# Side chains at the interface of a TsaE minibinder

The starting design was a 91-residue minibinder that laid its first two helices against the bacterial tRNA threonylcarbamoyladenosine biosynthesis protein TsaE. All structures and binding effects here were predicted by computation, and none was measured.

Target sequence: MIEKYITKDVTGTLKLASSFAQTLVPGTVVGLTGELGTGKTVFTKGMAQALGVKEKVTSPTFTLINEYHGDVVLYHMDFYRLNSQQEILDIGVEEYFFSDCICVVEWAEKMGEMFPDSSIKVIIRYLNNNDREIEIERPE

Starting design: NNEPFSFLKVLIDFYSMLMDSLKKNGVDSKEFAKAADNAYMRGDKAKTEKEEYDVLLELMELVYEMSLGSKEVSSAVKKFMDDFKERFKGV

Predicted starting complex, target first:
């Protein structure tokens, strides 16, 4: 099932992300796609708020995985800097995906077949001016 | 009140109330949305809960002034702001 939303400002994206995260269950994996500056970090911050995270959410580009503690544990992953599936395997990401946590994964396409078929895909695109199209694709 | 303070939760709740009130009353939301986004950016840079509280209060005061052309919107903003001050008076 594919749902599309239009947001017209940063706080609107925060609100959508918060509402989206309230629908998630432990063990959910979310693939987050969008060009630089489209609002991926804003979307993750809105999710974290809804999950009860009080810590400041920062980009995991250099740390690979950031762990946040809320009502459930939120893992925020970014594989941009990894160059092979072997490097991803060496991190042991499958243990996170089969946990009772929530995972948000940027650059998930680098995983190929390792990315779970049950994952939710969130795609953020530029529209005219400051508008964003946010597409949420749920498995089924 | 024992409820923990959360900048983003308050911002999202305020934004939701505000956008609903503006829509109901036929008021253009563009400048109000800009004010909310500026508050997000200021709060993201804040180092303390007191700074975050001050950003939210300043936003609510600004939005109240902007909304004076509509009694319905300005009343809703004032009520939210008064409730906010009471709920978090220890911050």
């Amino acid at each position: 099932m594919i749902e599309k939303y239009i947001t017209k400002d940063v706080t609107g994206t925060l609100k959508l992300a918060s509402s989206f995260a309230q629908t998630l269950v432990p063990g959910t994996v979310v693939g987050l796609t969008g060009e630089l500056g489209t609002g991926k970090t804003v979307f993750t911050k809105g999710m974290a708020q809804a999950l009860g995270v009080k810590e400041k959410v920062t980009s995991p580009t250099f740390t690979l995985i950031n762990e946040y503690h809320g009502d459930v544990v939120l893992y925020h992953m970014d594989f941009y800097r990894l160059n092979s599936q072997q490097e991803i395997l060496d991190i042991g990401v499958e243990e996170y995906f089969f946990s009772d946590c929530i995972c948000v994964v940027e650059w998930a396409e680098k995983m190929g077949e390792m990315f779970p078929d049950s994952s939710i895909k969130v795609i953020i695109r530029y529209l005219n001016n400051n508008d964003r199209e946010i597409e949420i694709e749920r498995p089924e | 009140n024992n409820e923990p303070f959360s900048f983003l939760k308050v911002l999202i709740d305020f934004y939701s109330m505000l956008m609903d009130s503006l829509k109901k009353n036929g008021v253009d939301s563009k400048e109000f949305a800009k004010a909310a986004d500026n508050a997000y950016m200021r709060g993201d840079k804040a180092k303390t809960e007191k700074e975050e509280y001050d950003v939210l209060l300043e936003l609510m005061e600004l939005v109240y002034e902007m909304s004076l052309g509509s009694k319905e919107v300005s009343s809703a903003v004032k009520k939210f702001m008064d409730d906010f001050k009471e709920r978090f008076k220890g911050v």

On binder helix 1, L8, K9, L11, I12, Y15 and S16 covered a surface that included target T11, L14, K15, K45 and Q49. On helix 2, binder D37 hydrogen-bonded to the backbone of target V10 and T11, while binder Y40 and D44 engaged target K45. Binder E52, on helix 3, paired with target K56. Below, residues belong to the binder unless marked as the target's.

## 1. S6->M and Y40->F

S6, in a loop, only grazed target Q49. Y40 rested on target V10 and L14 and hydrogen-bonded to target K45. Predicted affinity for this mutant fell far below that of the starting design.

No reliable pose emerged, so there were no new contacts to show which substitution did the damage.

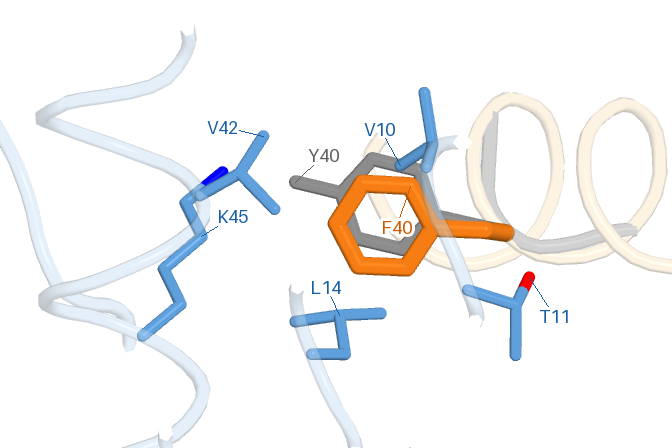
Y40->F laid onto the earlier pose, with the old side chain in gray, the new one in orange and target V10, T11, L14, V42 and K45 in blue. Only one of the repeated predictions is pictured each time, with dashes for its possible hydrogen bonds; only those that persist from model to model count as bonds in the text.

## 2. I12->F and A36->N

I12 lay against target L14, K15 and Q49, while A36, on helix 2, brushed target T11. This mutant was predicted to bind more weakly than the starting design.

The binder sat differently, with F12 against target D9, V10 and R132, and N36 just reaching target L36 and G37. One or both larger side chains may have fitted the original arrangement poorly.

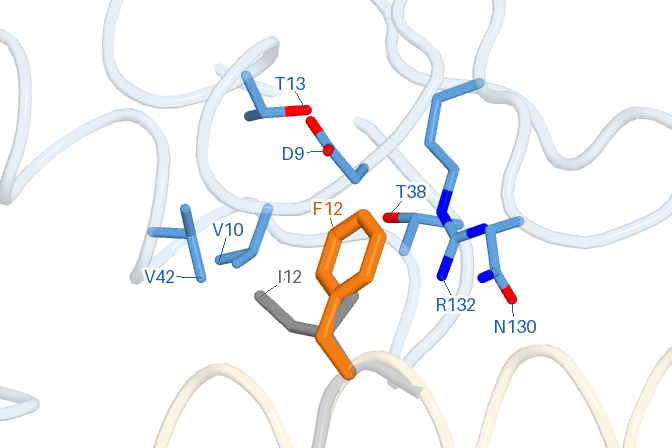
I12->F, with the old binder laid onto the new pose, near target D9, V10 and R132.

## 3. L11->M and D44->L

L11 touched target T11. D44 formed a salt bridge with target K45 and, through its backbone, a hydrogen bond to target K56. Taken together, the substitutions were expected to loosen binding greatly.

The binder could not be placed with confidence. Leucine cannot form a salt bridge, which offered one explanation, but the methionine may also have contributed.

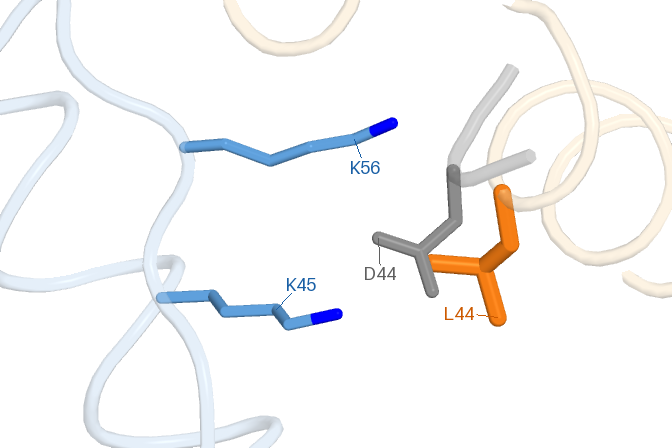
D44->L beside target K45 and K56.

## 4. A33->G

A33, on helix 2, pressed its methyl group against target D9. The modelled mutant complex was tighter than the starting one, and G33 was carried forward.

Glycine made only faint contact with target D9. It usually costs a helix some stability, so the gain suggested that removing the methyl group helped neighboring residues settle against the target.

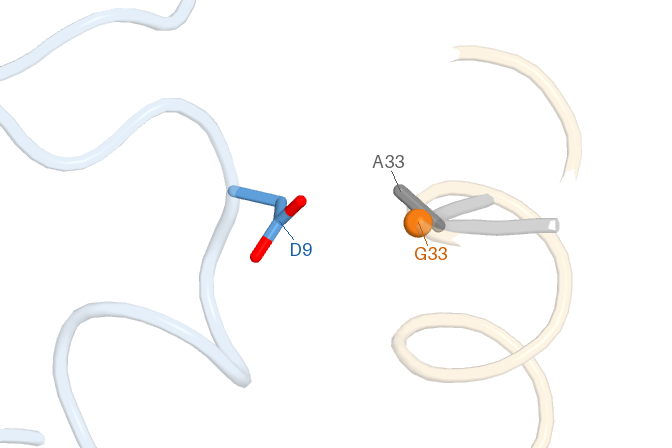
A33->G beside target D9.

## 5. G33->Q

G33 scarcely reached target D9. The predicted consequence of putting glutamine there was weaker binding than in the best design so far, and glycine stayed.

Q33 lay against target D9 and hydrogen-bonded to it, but Y15 lost contact with target K15, and A36 with target T11. A new hydrogen bond apparently did not repay a poorer fit elsewhere, consistent with glycine having also beaten alanine.

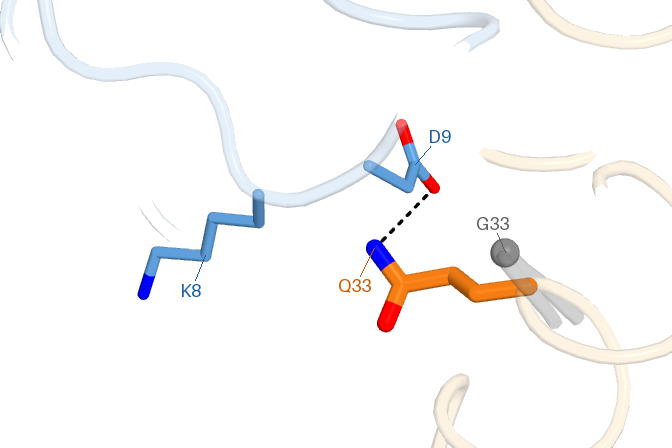
G33->Q beside target K8 and D9.

## 6. D37->L and Y40->I

D37 touched target D9 and V10 and hydrogen-bonded to target V10 and T11. Y40 contacted target V10, L14 and K45. Predicted affinity for the double mutant dropped sharply.

No dependable pose was found. Neither new side chain can form hydrogen bonds, a plausible cause, although their effects could not be separated.

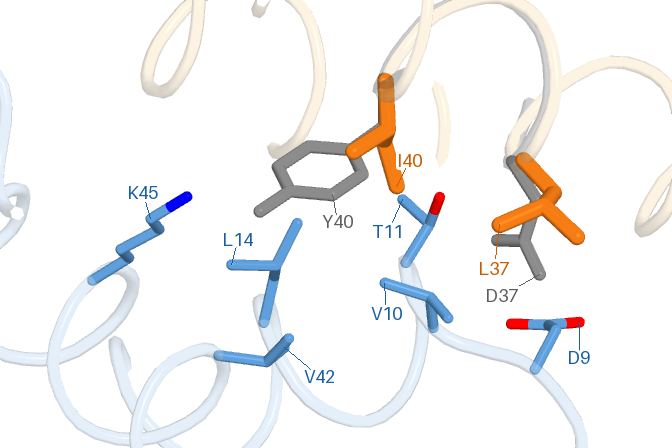
D37->L and Y40->I laid onto the earlier pose, near target D9, V10, T11, L14 and K45.

## 7. Y40->F and D54->N

Y40 set its ring on target V10 and L14 and offered its hydroxyl to target K45. D54, on helix 3, had no steady target contact. This mutant was computed to bind more strongly than the best design so far, and both substitutions were kept.

F40 gave up the hydrogen bond but nestled against target V10, L14 and K45, while N54 stayed out of the interface. The ring seemed sufficient for this largely nonpolar patch, though neither substitution could be credited alone. The result also cast suspicion on S6->M in mutant 1, where Y40->F had appeared in a different background.

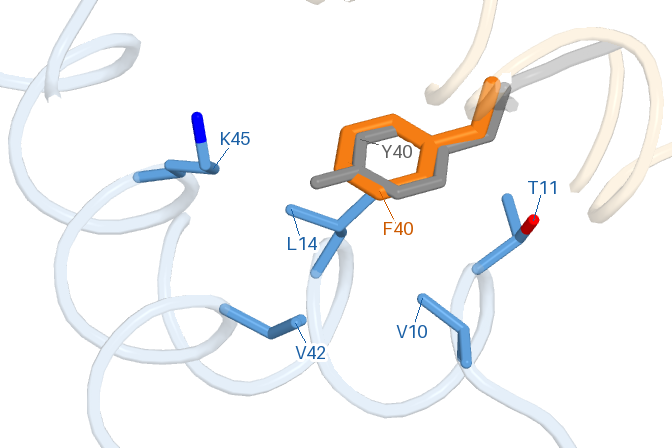
Y40->F among target V10, T11, L14, V42 and K45.

## 8. A36->T

In the best design so far, A36 rested against target T11. Taken alone, A36->T was expected to tighten binding, and it was carried forward.

T36 kept that contact and added hydrogen bonds to target T11 from both its side chain and its backbone. Threonine probably suited the site by bringing a hydroxyl to a polar partner with little extra bulk.

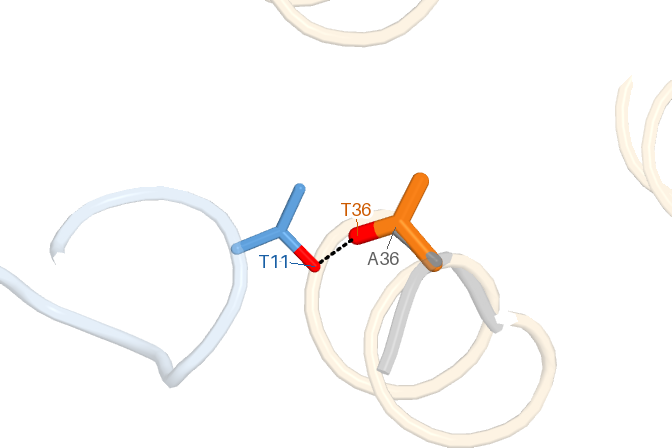
A36->T beside target T11.

## 9. K9->E

K9, on helix 1, lay along target Q49. The mutant complex was predicted to be far less tight than that of the best design so far.

It yielded no trustworthy pose. Charge reversal may have mattered, but the old contact with a neutral glutamine did not explain so large a loss.

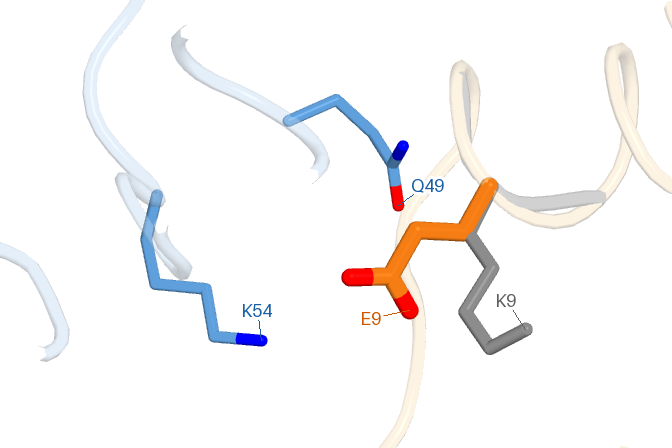
K9->E laid onto the earlier pose, near target Q49 and K54.

## 10. L11->F

L11, on helix 1, leaned on target T11. The computed consequence of L11->F was greatly weakened binding.

The binder had no well-defined position. Both side chains are hydrophobic, so the size and rigidity of the ring were the likelier problem.

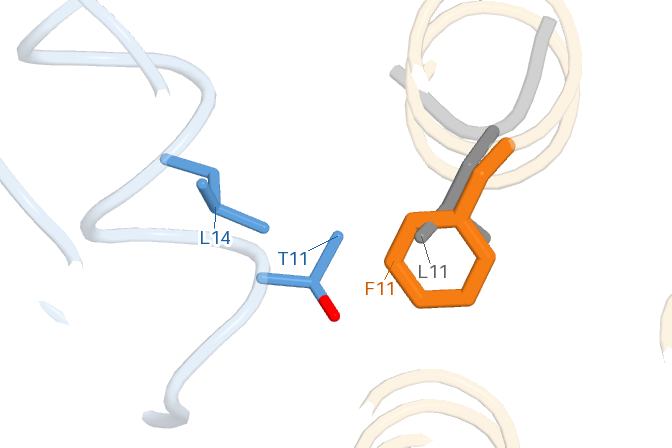
L11->F beside target T11 and L14.

## 11. E52->R

E52 formed a salt bridge with target K56, a loop residue. Predicted affinity for the mutant went down.

R52 made no lasting target contact, and the backbone hydrogen bond from G43 to target K56 also disappeared. The glutamate had probably helped hold that lysine near the binder's backbone, whereas arginine would repel it.

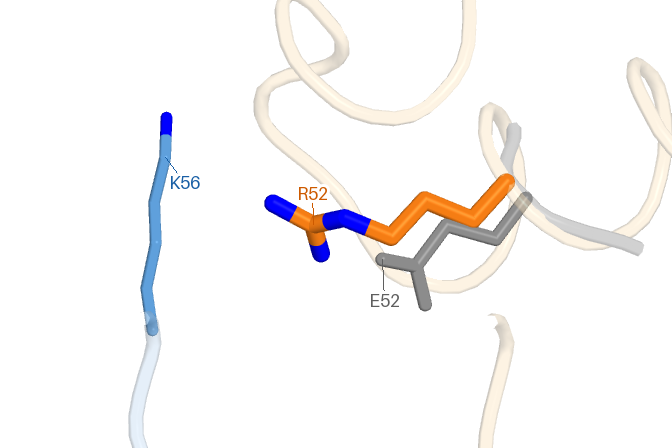
E52->R near target K56.

## 12. D28->E

D28 sat in a loop without a steady partner on the target. The mutant was predicted to bind about as strongly as the best design so far, and it was not adopted.

E28 likewise stayed clear of the target. Keeping the same charge outside the interface presumably changed little.

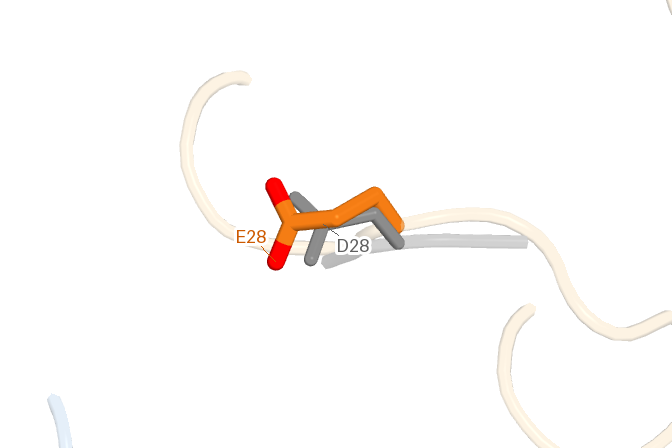
D28->E, with no target residue close enough to draw.

## 13. Y15->L and S16->D

Y15 spread across target D9, T11, G12 and K15 and hydrogen-bonded to target D9. S16 touched target K15. Together, the substitutions were expected to make binding much weaker.

No convincing pose remained. Aspartate might have been thought a good partner for target K15, but any such benefit was outweighed. Losing the broad tyrosine contact was a likely cause, though it was not tested alone.

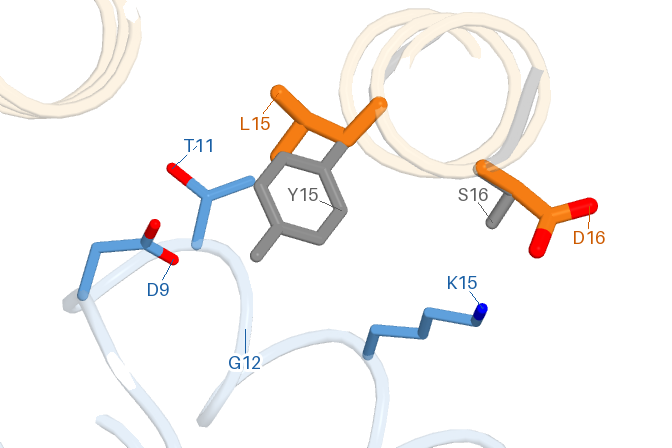
Y15->L and S16->D laid onto the earlier pose, near target D9, T11, G12 and K15.

## 14. D37->N

D37 hydrogen-bonded to target V10 and T11 while sitting close to the like charge of target D9. The modelled mutant complex was far weaker than that of the best design so far.

N37 removed the like-charge pairing and kept most contacts, losing the hydrogen bond from its own backbone to target T11. That difference hardly explained the size of the drop. Target V10 and T11 begin a helix, where exposed backbone NH groups favor a negative partner, so the charge itself was probably valuable.

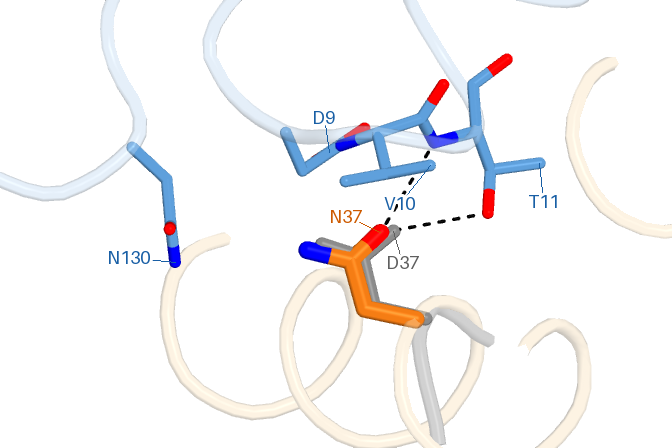
D37->N beside target D9, V10, T11 and N130.

## 15. K9->L

K9 still had target Q49 as its only steady partner. The predicted consequence of K9->L was a severe loss of binding.

The complex could not be modelled reliably. Since acidic and nonpolar replacements had both fared badly, lysine's positive charge or long reach seemed important, though the contacts did not reveal why.

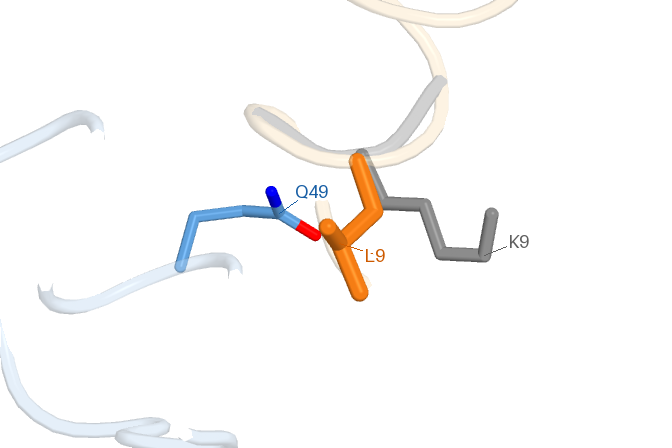
K9->L laid onto the earlier pose, near target Q49.

## 16. L11->T and D37->F

L11 contacted target T11, and D37 capped the target helix at V10 and T11. Predicted affinity for this mutant fell steeply.

There was no credible pose. Phenylalanine lacks aspartate's charge and hydrogen bonding, and threonine offers less nonpolar surface than leucine, so either could have been responsible.

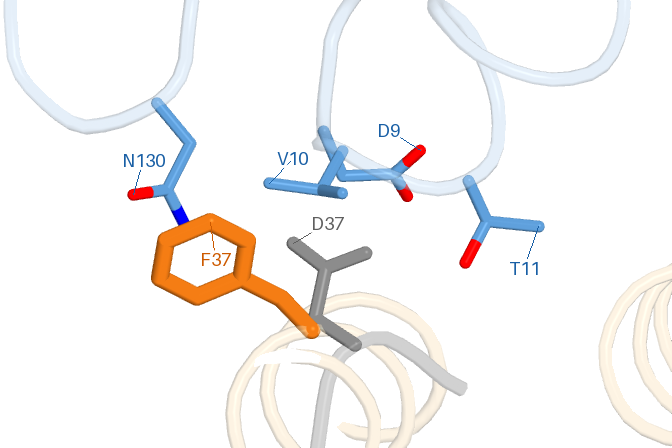
D37->F beside target D9, V10, T11 and N130.

## 17. I12->F and D44->S

I12 sat on target L14 and K15. D44 paired with target K45, and its backbone bonded to target K56. This mutant was computed to bind far more weakly than the best design so far.

Its placement was uncertain. The result echoed mutants 2 and 3, but neither the ring at position 12 nor the loss of D44 had been examined alone.

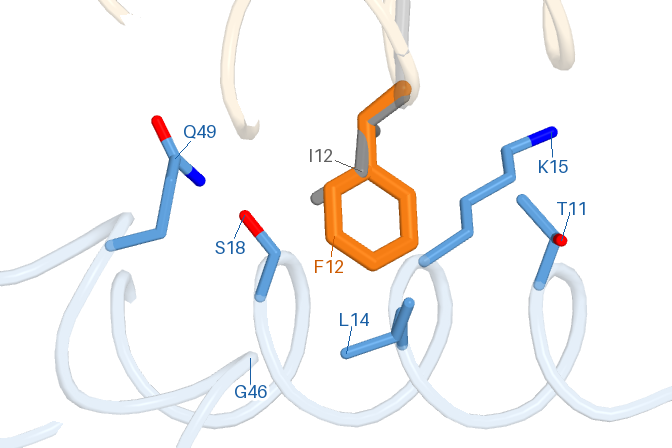
I12->F laid onto the earlier pose, near target L14, K15, S18 and Q49.

## 18. D37->Q and F40->H

D37 hydrogen-bonded to target V10 and T11, while F40 covered target V10, L14 and K45. As a pair, these substitutions were expected to bind the target much less tightly.

No clear binding arrangement appeared. Glutamine removed the charge, as asparagine had, and histidine put a more polar ring on a nonpolar patch. Both may have hurt.

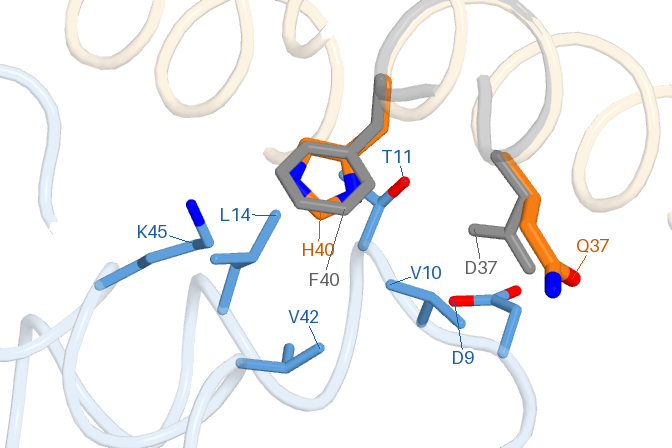
D37->Q and F40->H laid onto the earlier pose, near target D9, V10, T11, L14 and K45.

## 19. E61->K and L62->K

E61 and L62, on helix 3, had no steady target contacts. The mutant complex was predicted to be tighter than that of the best design so far, and both substitutions were kept.

Neither lysine made a lasting contact, so the interface did not explain the gain. A shift in overall charge or in the packing of the binder's helices was possible.

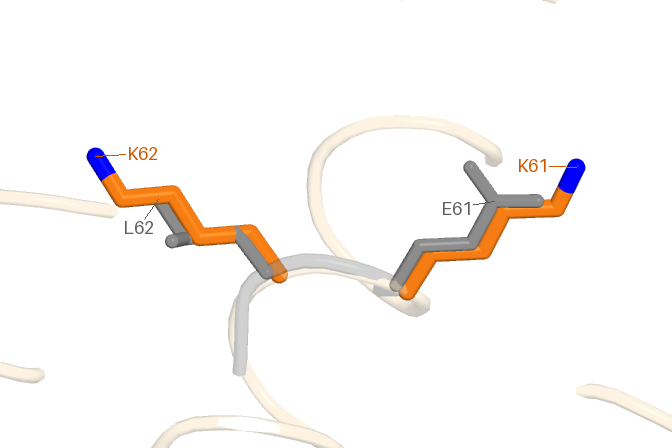
E61->K and L62->K, with no target residue close enough to draw.

## What TsaE wanted from a binder

Mutant 19 was the best design overall, carrying A33->G, A36->T, Y40->F, D54->N, E61->K and L62->K. Its interface was modelled with confidence, and its predicted binding was far better than at the start.

Final design: NNEPFSFLKVLIDFYSMLMDSLKKNGVDSKEFGKATDNAFMRGDKAKTEKEEYNVLLELMKKVYEMSLGSKEVSSAVKKFMDDFKERFKGV

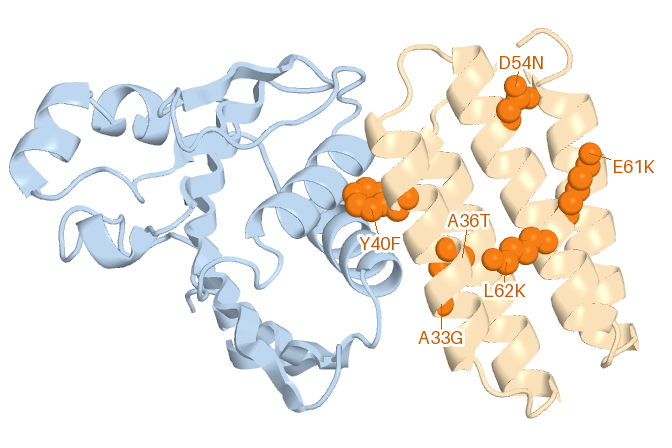
The whole final complex, with the target in pale blue, the binder in pale orange and the side chains that differ from the start as orange spheres.

The predictions favored a close fit around target D9, V10 and T11: a negatively charged aspartate at binder position 37, a hydrogen-bonding threonine at 36 and a glycine at 33. They also favored leucine at 11, lysine at 9 beside target Q49, and glutamate at 52 opposite target K56. Single substitutions supported each of these choices.

Paired substitutions pointed less firmly to tyrosine at 15, isoleucine at 12, a phenyl ring at 40 over target V10 and L14, and an acid at 44 facing target K45. The changes to avoid, by these predictions, were extra bulk at 33, phenylalanine at 11 and perhaps 12, and removal or reversal of the charges at 9, 37 and 52, even by a substitution as conservative as D37->N.